# Redesigning a nanobody against a CesT-family chaperone

A leucine on one of the target's helices sits at the heart of this binding site, with nanobody side chains gathered around it. The target is a Tir chaperone protein (CesT) family protein from Comamonadaceae, possibly a single domain of it. Every structure and verdict here comes from computation rather than experiment.

Target sequence: MASLNHAGFAGYALRARLDPGAPRADGSVALVFDGNMHVLLHPAGRGDIVLEAQVRALPIASLLADDAIMDALAVAGQRPPLDADYLVLSPDEDRLMLQLRVGAAASADEFEVALGRFLDSLTSWRAHFRVL

Starting nanobody: QVQLVETGGGLVQPGGSLRLSCTASGFTLSDTANTWYRQAPGKQRELVAVIFSGSGRTNYTDSVRGRFTISRDNTKNMVYLQMNSLKPEDTAVYYCNVLLSSSWGQGTQVTVSS

This is the structural model for those sequences.
Amino acid sequence: MASLNHAGFAGYALRARLDPGAPRADGSVALVFDGNMHVLLHPAGRGDIVLEAQVRALPIASLLADDAIMDALAVAGQRPPLDADYLVLSPDEDRLMLQLRVGAAASADEFEVALGRFLDSLTSWRAHFRVL
Amino acid sequence: QVQLVETGGGLVQPGGSLRLSCTASGFTLSDTANTWYRQAPGKQRELVAVIFSGSGRTNYTDSVRGRFTISRDNTKNMVYLQMNSLKPEDTAVYYCNVLLSSSWGQGTQVTVSS
């Protein structure tokens, strides 16, 4: 937990009886929700945490990958500005990821609210890509 | 904290051209995809163009394809939108953005009118 030195997360984890296990080699910690929502918690500057989860794999064909990204960008541009999460490409550009930064000063309650909104947003994005 | 500033808008006659510029502070634009959006009064904000990280591939909505060109100057940390053959339906506030941010700048007004 030392690499994630974040009091809000520590308080939330204790209250939720989570054992996040040992940090990964990159300092991140993995949590799994509902058996299939894998969320990485990355240590960030000034004691912040970045939540990260995969929305979808992108098609190998670059035109199909571009179409998927264009669709996601069009939807994202229409979302209200209240949401603090955002879409990113993985470093290899083969996955569309969702991220949310949680400030170092967040309380356990604030962390729990942020995580809940992140999981809701993740579910919504995953549903979007499965609906035709 | 990402801050985005759009410039280059103005009043232009149909068939004219404008070049919009986008600067970012607190972020390196080449690290992710960069976008232009537009919003006309009473309408939803719509995606106009994207330039992808790494490859620099570009894509456009159908209504602007062939008329607009997105480009990026990594040495100046700037993204541009070259708009040619402008039509009255291109009238809107134009915004740039990045995949990493849900923050929006003030935008720049483009008005195409005789």

Numbering runs sequentially along each chain, with no antibody scheme. That central leucine is target Leu73, initially touched by binder Thr35, Tyr37, Leu47, Val50 and Leu99. On the same helix, target Asp66 forms a salt bridge with binder Arg57. The nanobody's CDR3 loop reaches a neighboring target strand at Tyr86 and Leu87.

A script picks the substitutions, and each variant is built on and compared with the current lead, the best design so far.

## S53R/R57L

What happens when CDR2 gains an arginine at 53 and loses one at 57?

Prediction: The variant is inferior by the score, and is discarded. It has no reliable pose to inspect. In the lead, Ser53 only grazes target Glu93, while Arg57 pairs with target Asp66. Leucine cannot form that salt bridge, a plausible cost, though either substitution could be responsible.

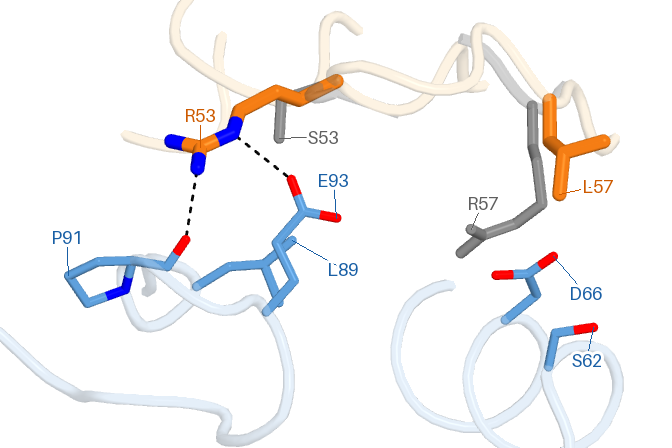
S53R/R57L near target Asp66 and Glu93, with old side chains in gray, new ones in orange and target residues in blue. In every panel, a dashed line is a polar contact in that particular model; a bond that most other predictions lack is treated as absent in the text.

## S53N/S101E

How do asparagine in CDR2 and glutamate in CDR3 fare?

Prediction: The score is essentially unchanged, so the lead stays. Asn53 brushes target Leu89 as well as Glu93, and binder position 101 makes no lasting contact as either residue.

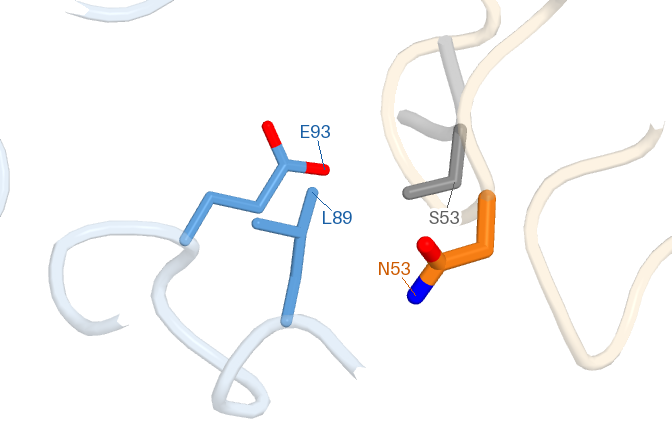
S53N beside target Leu89 and Glu93.

## T32Y

What does an aromatic ring do in CDR1?

Prediction: The variant ties with the lead and is not kept. Thr32 has no steady partner, and Tyr32 merely skims target Tyr86. Elsewhere, binder Asn59 and Ser102 pick up contacts, while binder Tyr37 stops packing against target Leu73.

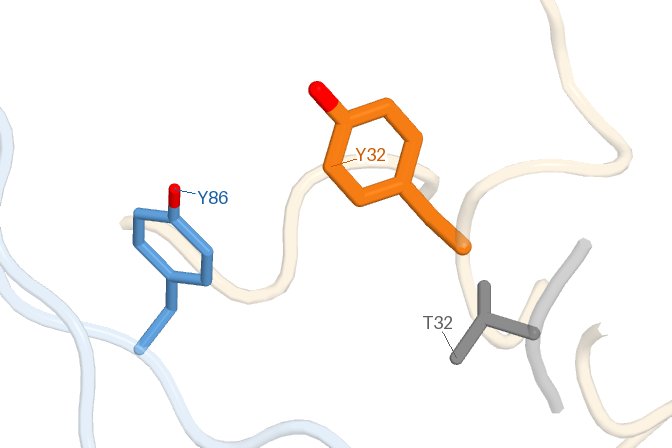
T32Y beside target Tyr86.

## T32Y/L100G

What if that tyrosine comes with a glycine in CDR3?

Prediction: The modelled interface improves, and both substitutions enter the lead. Leu100 rests against target Tyr86, whereas Gly100 forms a backbone-to-backbone hydrogen bond with target Leu87. Tyr32 has no steady contact and was neutral alone, which points to the glycine. Removing the side chain may let the loop approach the strand.

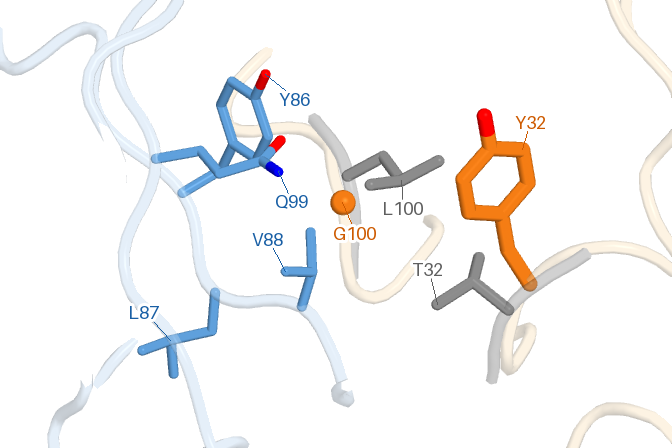
T32Y/L100G with target Tyr86, Leu87 and Val88.

## G100F

How does phenylalanine compare with the new glycine?

Prediction: The modelled interface deteriorates, and glycine stays. Phe100 nestles among target Ile69, Ala72, Leu73, Leu87 and Leu96, but the backbone bond disappears and binder Leu99 loses target Leu73, Leu87 and Val88. The ring seems to win its hydrophobic contacts at its neighbor's expense.

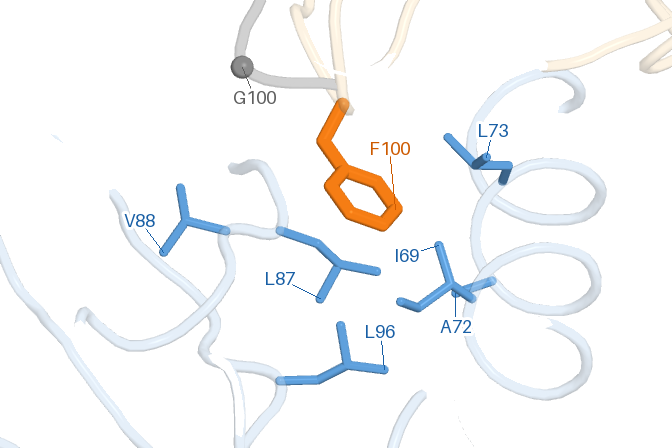
G100F among target Ile69, Leu73, Leu87 and Leu96, with the old binder laid onto the new pose.

## L99A/G100V

What comes of shrinking binder position 99 while enlarging 100?

Prediction: The score hardly moves, and the lead stands. The pose shifts, with Ala99 giving up most of leucine's packing but bonding to the backbone of target Leu89. Val100 loses the bond to target Leu87 and only skims the surface. New CDR2 hydrogen bonds to target Asp66 and Glu93 may offset the losses.

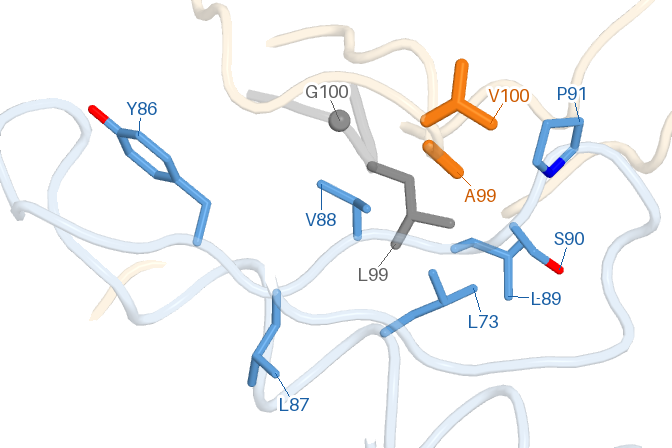
L99A/G100V along target Leu87, Val88 and Leu89.

## A33M

What does a longer side chain do at CDR1 position 33?

Prediction: This variant is superior by the score and becomes the current lead. Ala33 makes no steady contact, but Met33 reaches target Leu73, Leu87 and Val88. Its flexible, nonpolar chain appears well suited to the hydrophobic patch between helix and strand. Binder Leu99 moves from target Leu73 and Val88 to Tyr86.

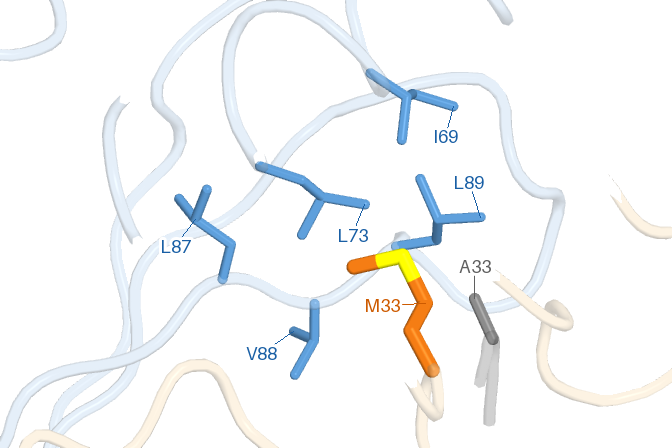
A33M with target Leu73, Leu87 and Val88.

## L99E

How does a negative charge fare at CDR3 position 99?

Prediction: The result is level with the lead, which keeps its leucine. Glu99 lies against target Leu73 and Leu87 instead of Tyr86, and binder Ser102 loses its hydrogen bond to target Asp83. The leucine side chain is apparently not essential.

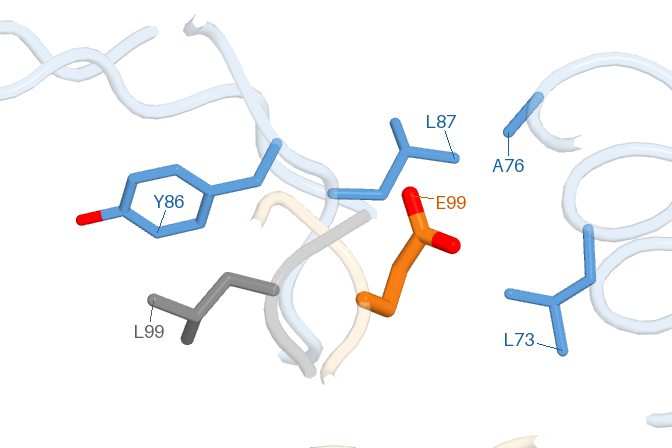
L99E near target Leu73, Tyr86 and Leu87.

## R57L/G100F

What follows from hydrophobic substitutions in both CDR2 and CDR3?

Prediction: The variant is far inferior by the score and is dropped. No dependable pose emerges. Leu57 cannot replace the lead's salt bridges to target Asp66 and now Glu93. Gly100 by this stage only brushes target Asp85 and Tyr86, but phenylalanine there already scored poorly alone, so both changes may contribute.

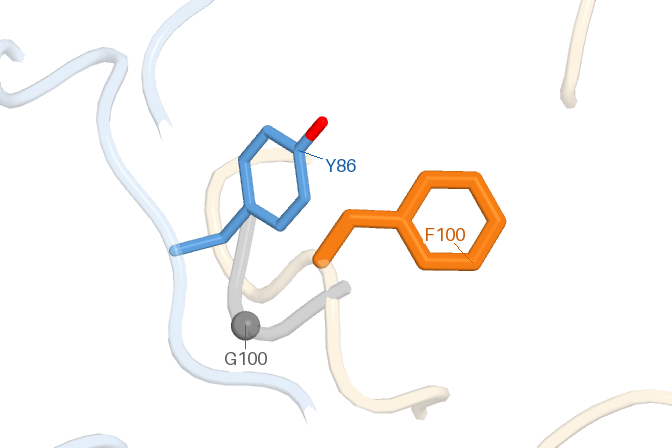
G100F beside target Tyr86.

## F52E/S102G

What about glutamate in CDR2 with glycine in CDR3?

Prediction: The modelled interface deteriorates sharply, leaving the lead in place. The variant's pose is too uncertain to read. In the lead, Phe52 covers target Ile69, and Ser102 bonds to the backbone of target Pro81 and Asp83. A carboxylate may be unwelcome on a nonpolar patch near acidic residues, but the two effects cannot be separated.

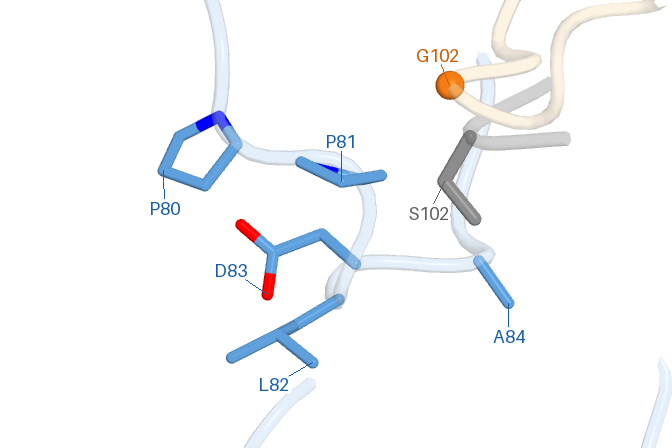
S102G near target Pro81 and Asp83, with the variant laid onto the earlier design's pose.

## M33P/G100F

How does proline in CDR1 combine with phenylalanine in CDR3?

Prediction: The score falls a long way, and neither is kept. Pro33 holds none of methionine's contacts, while Phe100 settles against target Ala72, Leu73, Leu87 and Leu96. The pose shifts, and binder Arg57 loses target Glu93. The ring does not seem to be a substitute for Met33 on this patch.

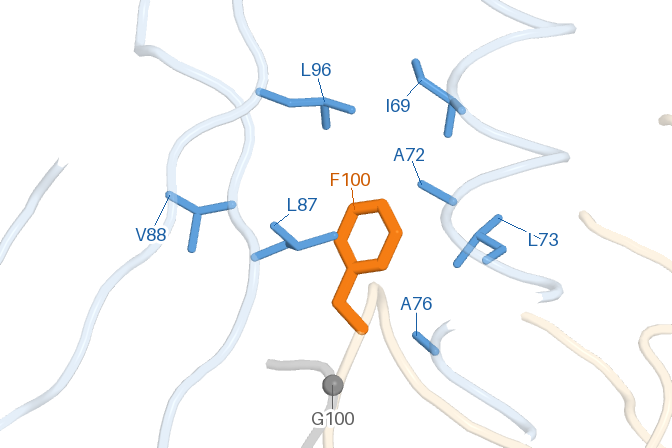
G100F among target Ala72, Leu73, Leu87 and Leu96.

## F52M/S102W

What if CDR2 gives up an aromatic ring and CDR3 gains one?

Prediction: The modelled interface improves, and the pair is carried forward. Met52 keeps phenylalanine's contact with target Ile69 and adds Leu89. Trp102 trades serine's hydrogen bonds for packing on target Ala84. The backbones of binder Gly54 and Ser55 also bond to target Glu93, suggesting a closer CDR2 fit, though the credit cannot be divided.

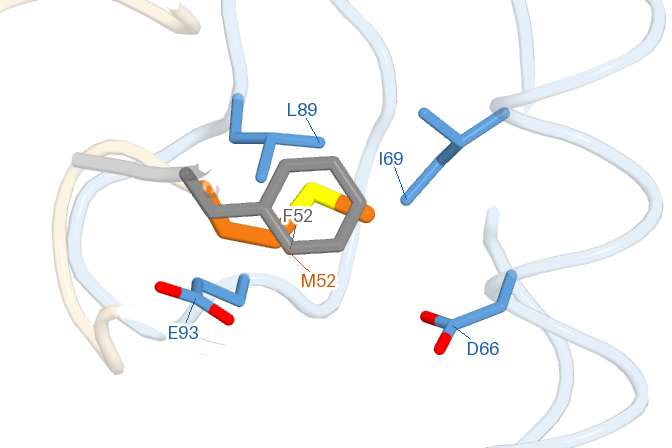
F52M with target Ile69, Leu89 and Glu93.

## R57Y

How does tyrosine compare with arginine in CDR2?

Prediction: Tyrosine is inferior by the score, so arginine remains. Tyr57 leans on target Asp66, but the salt bridges to Asp66 and Glu93 are gone, as are hydrogen bonds from binder Gly54 and Asn59. Along with the R57L variants, this suggests that the acidic pair favors a positive charge.

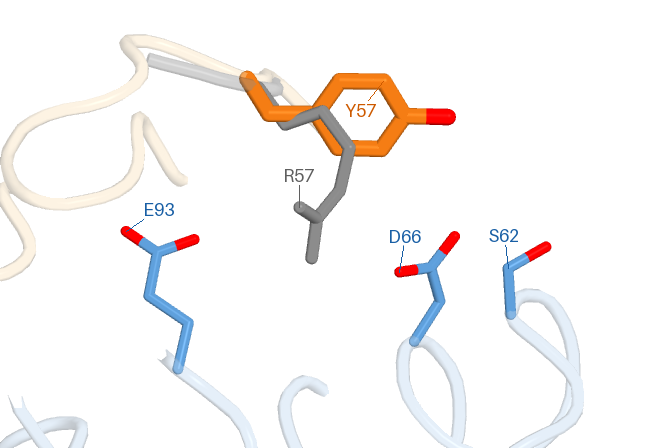
R57Y near target Asp66 and Glu93.

## V50F

What does a larger hydrophobic residue do at the base of CDR2?

Prediction: The modelled interface deteriorates badly, and valine stays. Phe50 retains target Met70 and Leu73 and adds Asp66 and Ile69. However, binder Met33 loses target Leu87 and Val88, and binder Leu47 loses target Ala74. The ring probably crowds a snug spot and displaces its neighbors.

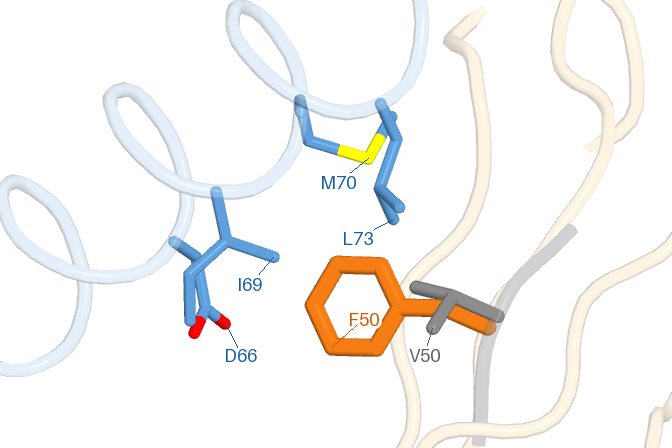
V50F against target Asp66, Ile69, Met70 and Leu73.

## G54S/L99G

What happens when CDR2 loses a glycine and CDR3 gains another?

Prediction: The pair is superior by the score and joins the lead. Ser54 keeps the backbone bond to target Glu93, packs against it, and adds a hydrogen bond to the backbone of target Pro91. Gly99 exchanges leucine's packing on target Tyr86 for a backbone bond with Leu87, the kind Gly100 once made. Either change, or both, could explain the gain.

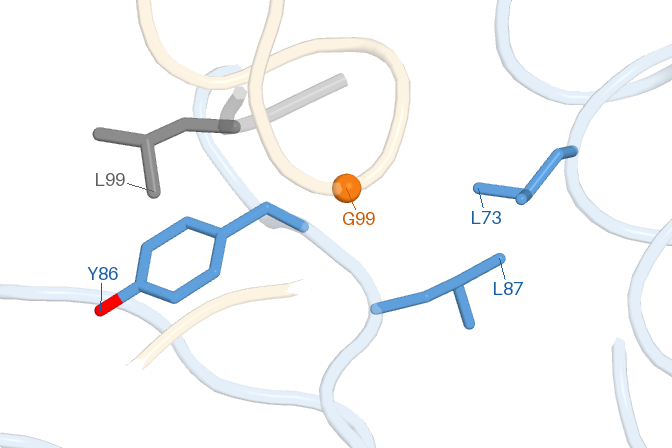
L99G near target Leu73, Tyr86 and Leu87.

## Y32S/M33A

How do two smaller side chains fare in CDR1?

Prediction: The variant is far inferior by the score and is set aside. In the lead, Tyr32 now rests on target Tyr86 and Val88, and Met33 spans target Leu73, Leu87, Val88 and Leu89. Ser32 offers a hydrogen bond to the Leu87 backbone, while Ala33 scarcely reaches that residue. Lost hydrophobic packing is the likely cost, consistent with the earlier A33M result.

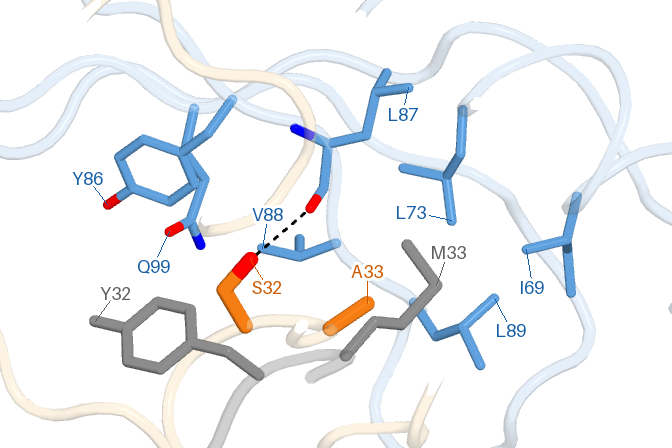
Y32S/M33A with target Leu73, Tyr86, Leu87, Val88 and Leu89.

## S55A/N59G

What is the effect of trimming two polar CDR2 side chains?

Prediction: The modelled interface deteriorates, so the lead is retained. Ala55 loses serine's hydrogen bonds to target Glu93. Gly59 loses asparagine's bond to target Asp66 and only grazes Met70. Binder Ser54 also lets go of target Pro91, so the polar network appears to loosen as a whole.

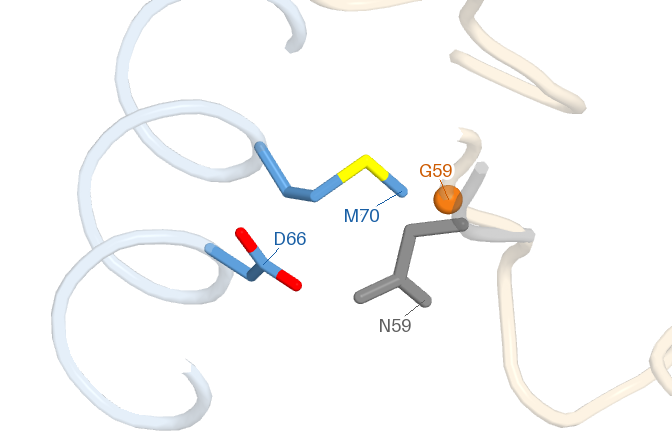
N59G beside target Asp66 and Met70.

## G100F/W102S

What if CDR3 carries its aromatic ring at 100 instead of 102?

Prediction: The score drops steeply, and the lead is unchanged. Where glycine made only glancing contacts, Phe100 presses into the patch around target Leu73 and Leu87. Ser102 just brushes target Pro81, giving up tryptophan's current contact with Tyr86. Binder Tyr32 loses target Tyr86 and Val88, and binder Met33 loses target Leu87, again suggesting that the ring displaces useful packing.

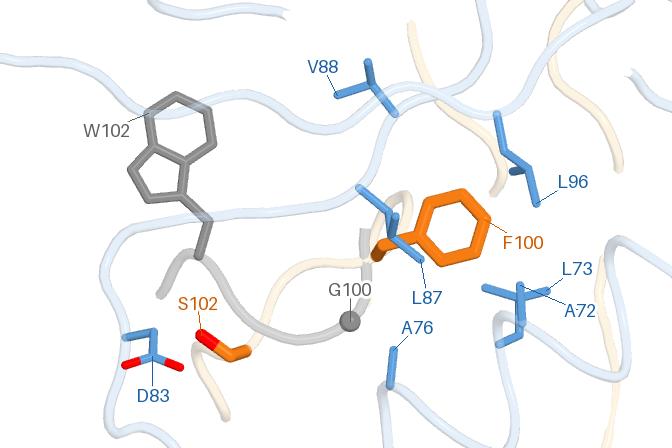
G100F/W102S with target Leu73, Asp83, Leu87 and Val88.

## The final design

The best design is the lead established by G54S/L99G, carrying T32Y/A33M/F52M/G54S/L99G/L100G/S102W. It is far superior to the start by the score, and its interface is predicted with confidence.

Final nanobody: QVQLVETGGGLVQPGGSLRLSCTASGFTLSDYMNTWYRQAPGKQRELVAVIMSSSGRTNYTDSVRGRFTISRDNTKNMVYLQMNSLKPEDTAVYYCNVGGSWSWGQGTQVTVSS

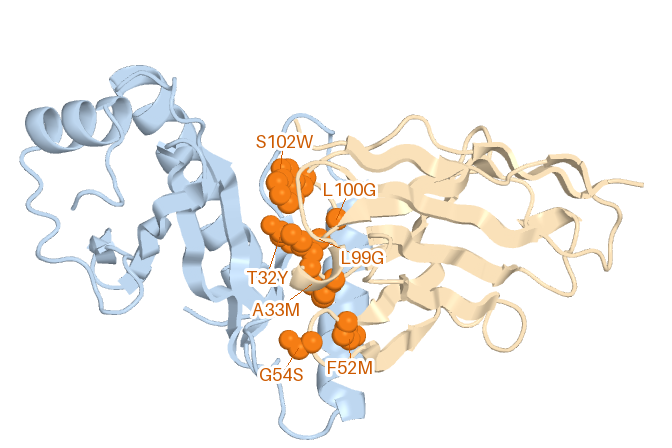
The final complex, with the target in pale blue, the binder in pale orange and side chains that differ from the start as orange spheres.

## What this target wants

The predictions favor well-fitted hydrophobic side chains around target Leu73. Flexible Met33 on the binder links that helix to the strand at Leu87–Leu89, with Val50 and Met52 alongside. Binder Thr35, Tyr37, Leu47 and Trp104 also cover the helix, though they were never varied.

At target Asp66 and Glu93, the predictions favor a positive charge at binder position 57, supported by small hydrogen-bonding residues at 54, 55 and 59. Along the target strand, they favor glycines at binder 99 and 100, which appear to let the CDR3 backbone reach Leu87, while binder Tyr32 and Trp102 flank target Tyr86. Several of these preferences rest on paired substitutions, and position 99 also tolerates other residues.

The modelled results argue against phenylalanine at binder 50 or 100 and against replacing Arg57 or Met33 with the alternatives tried. Variants that put an acid at 52 or strip polar groups from CDR2 also score poorly. Here, a side chain that gains contacts can still lower the score when its neighbors lose theirs.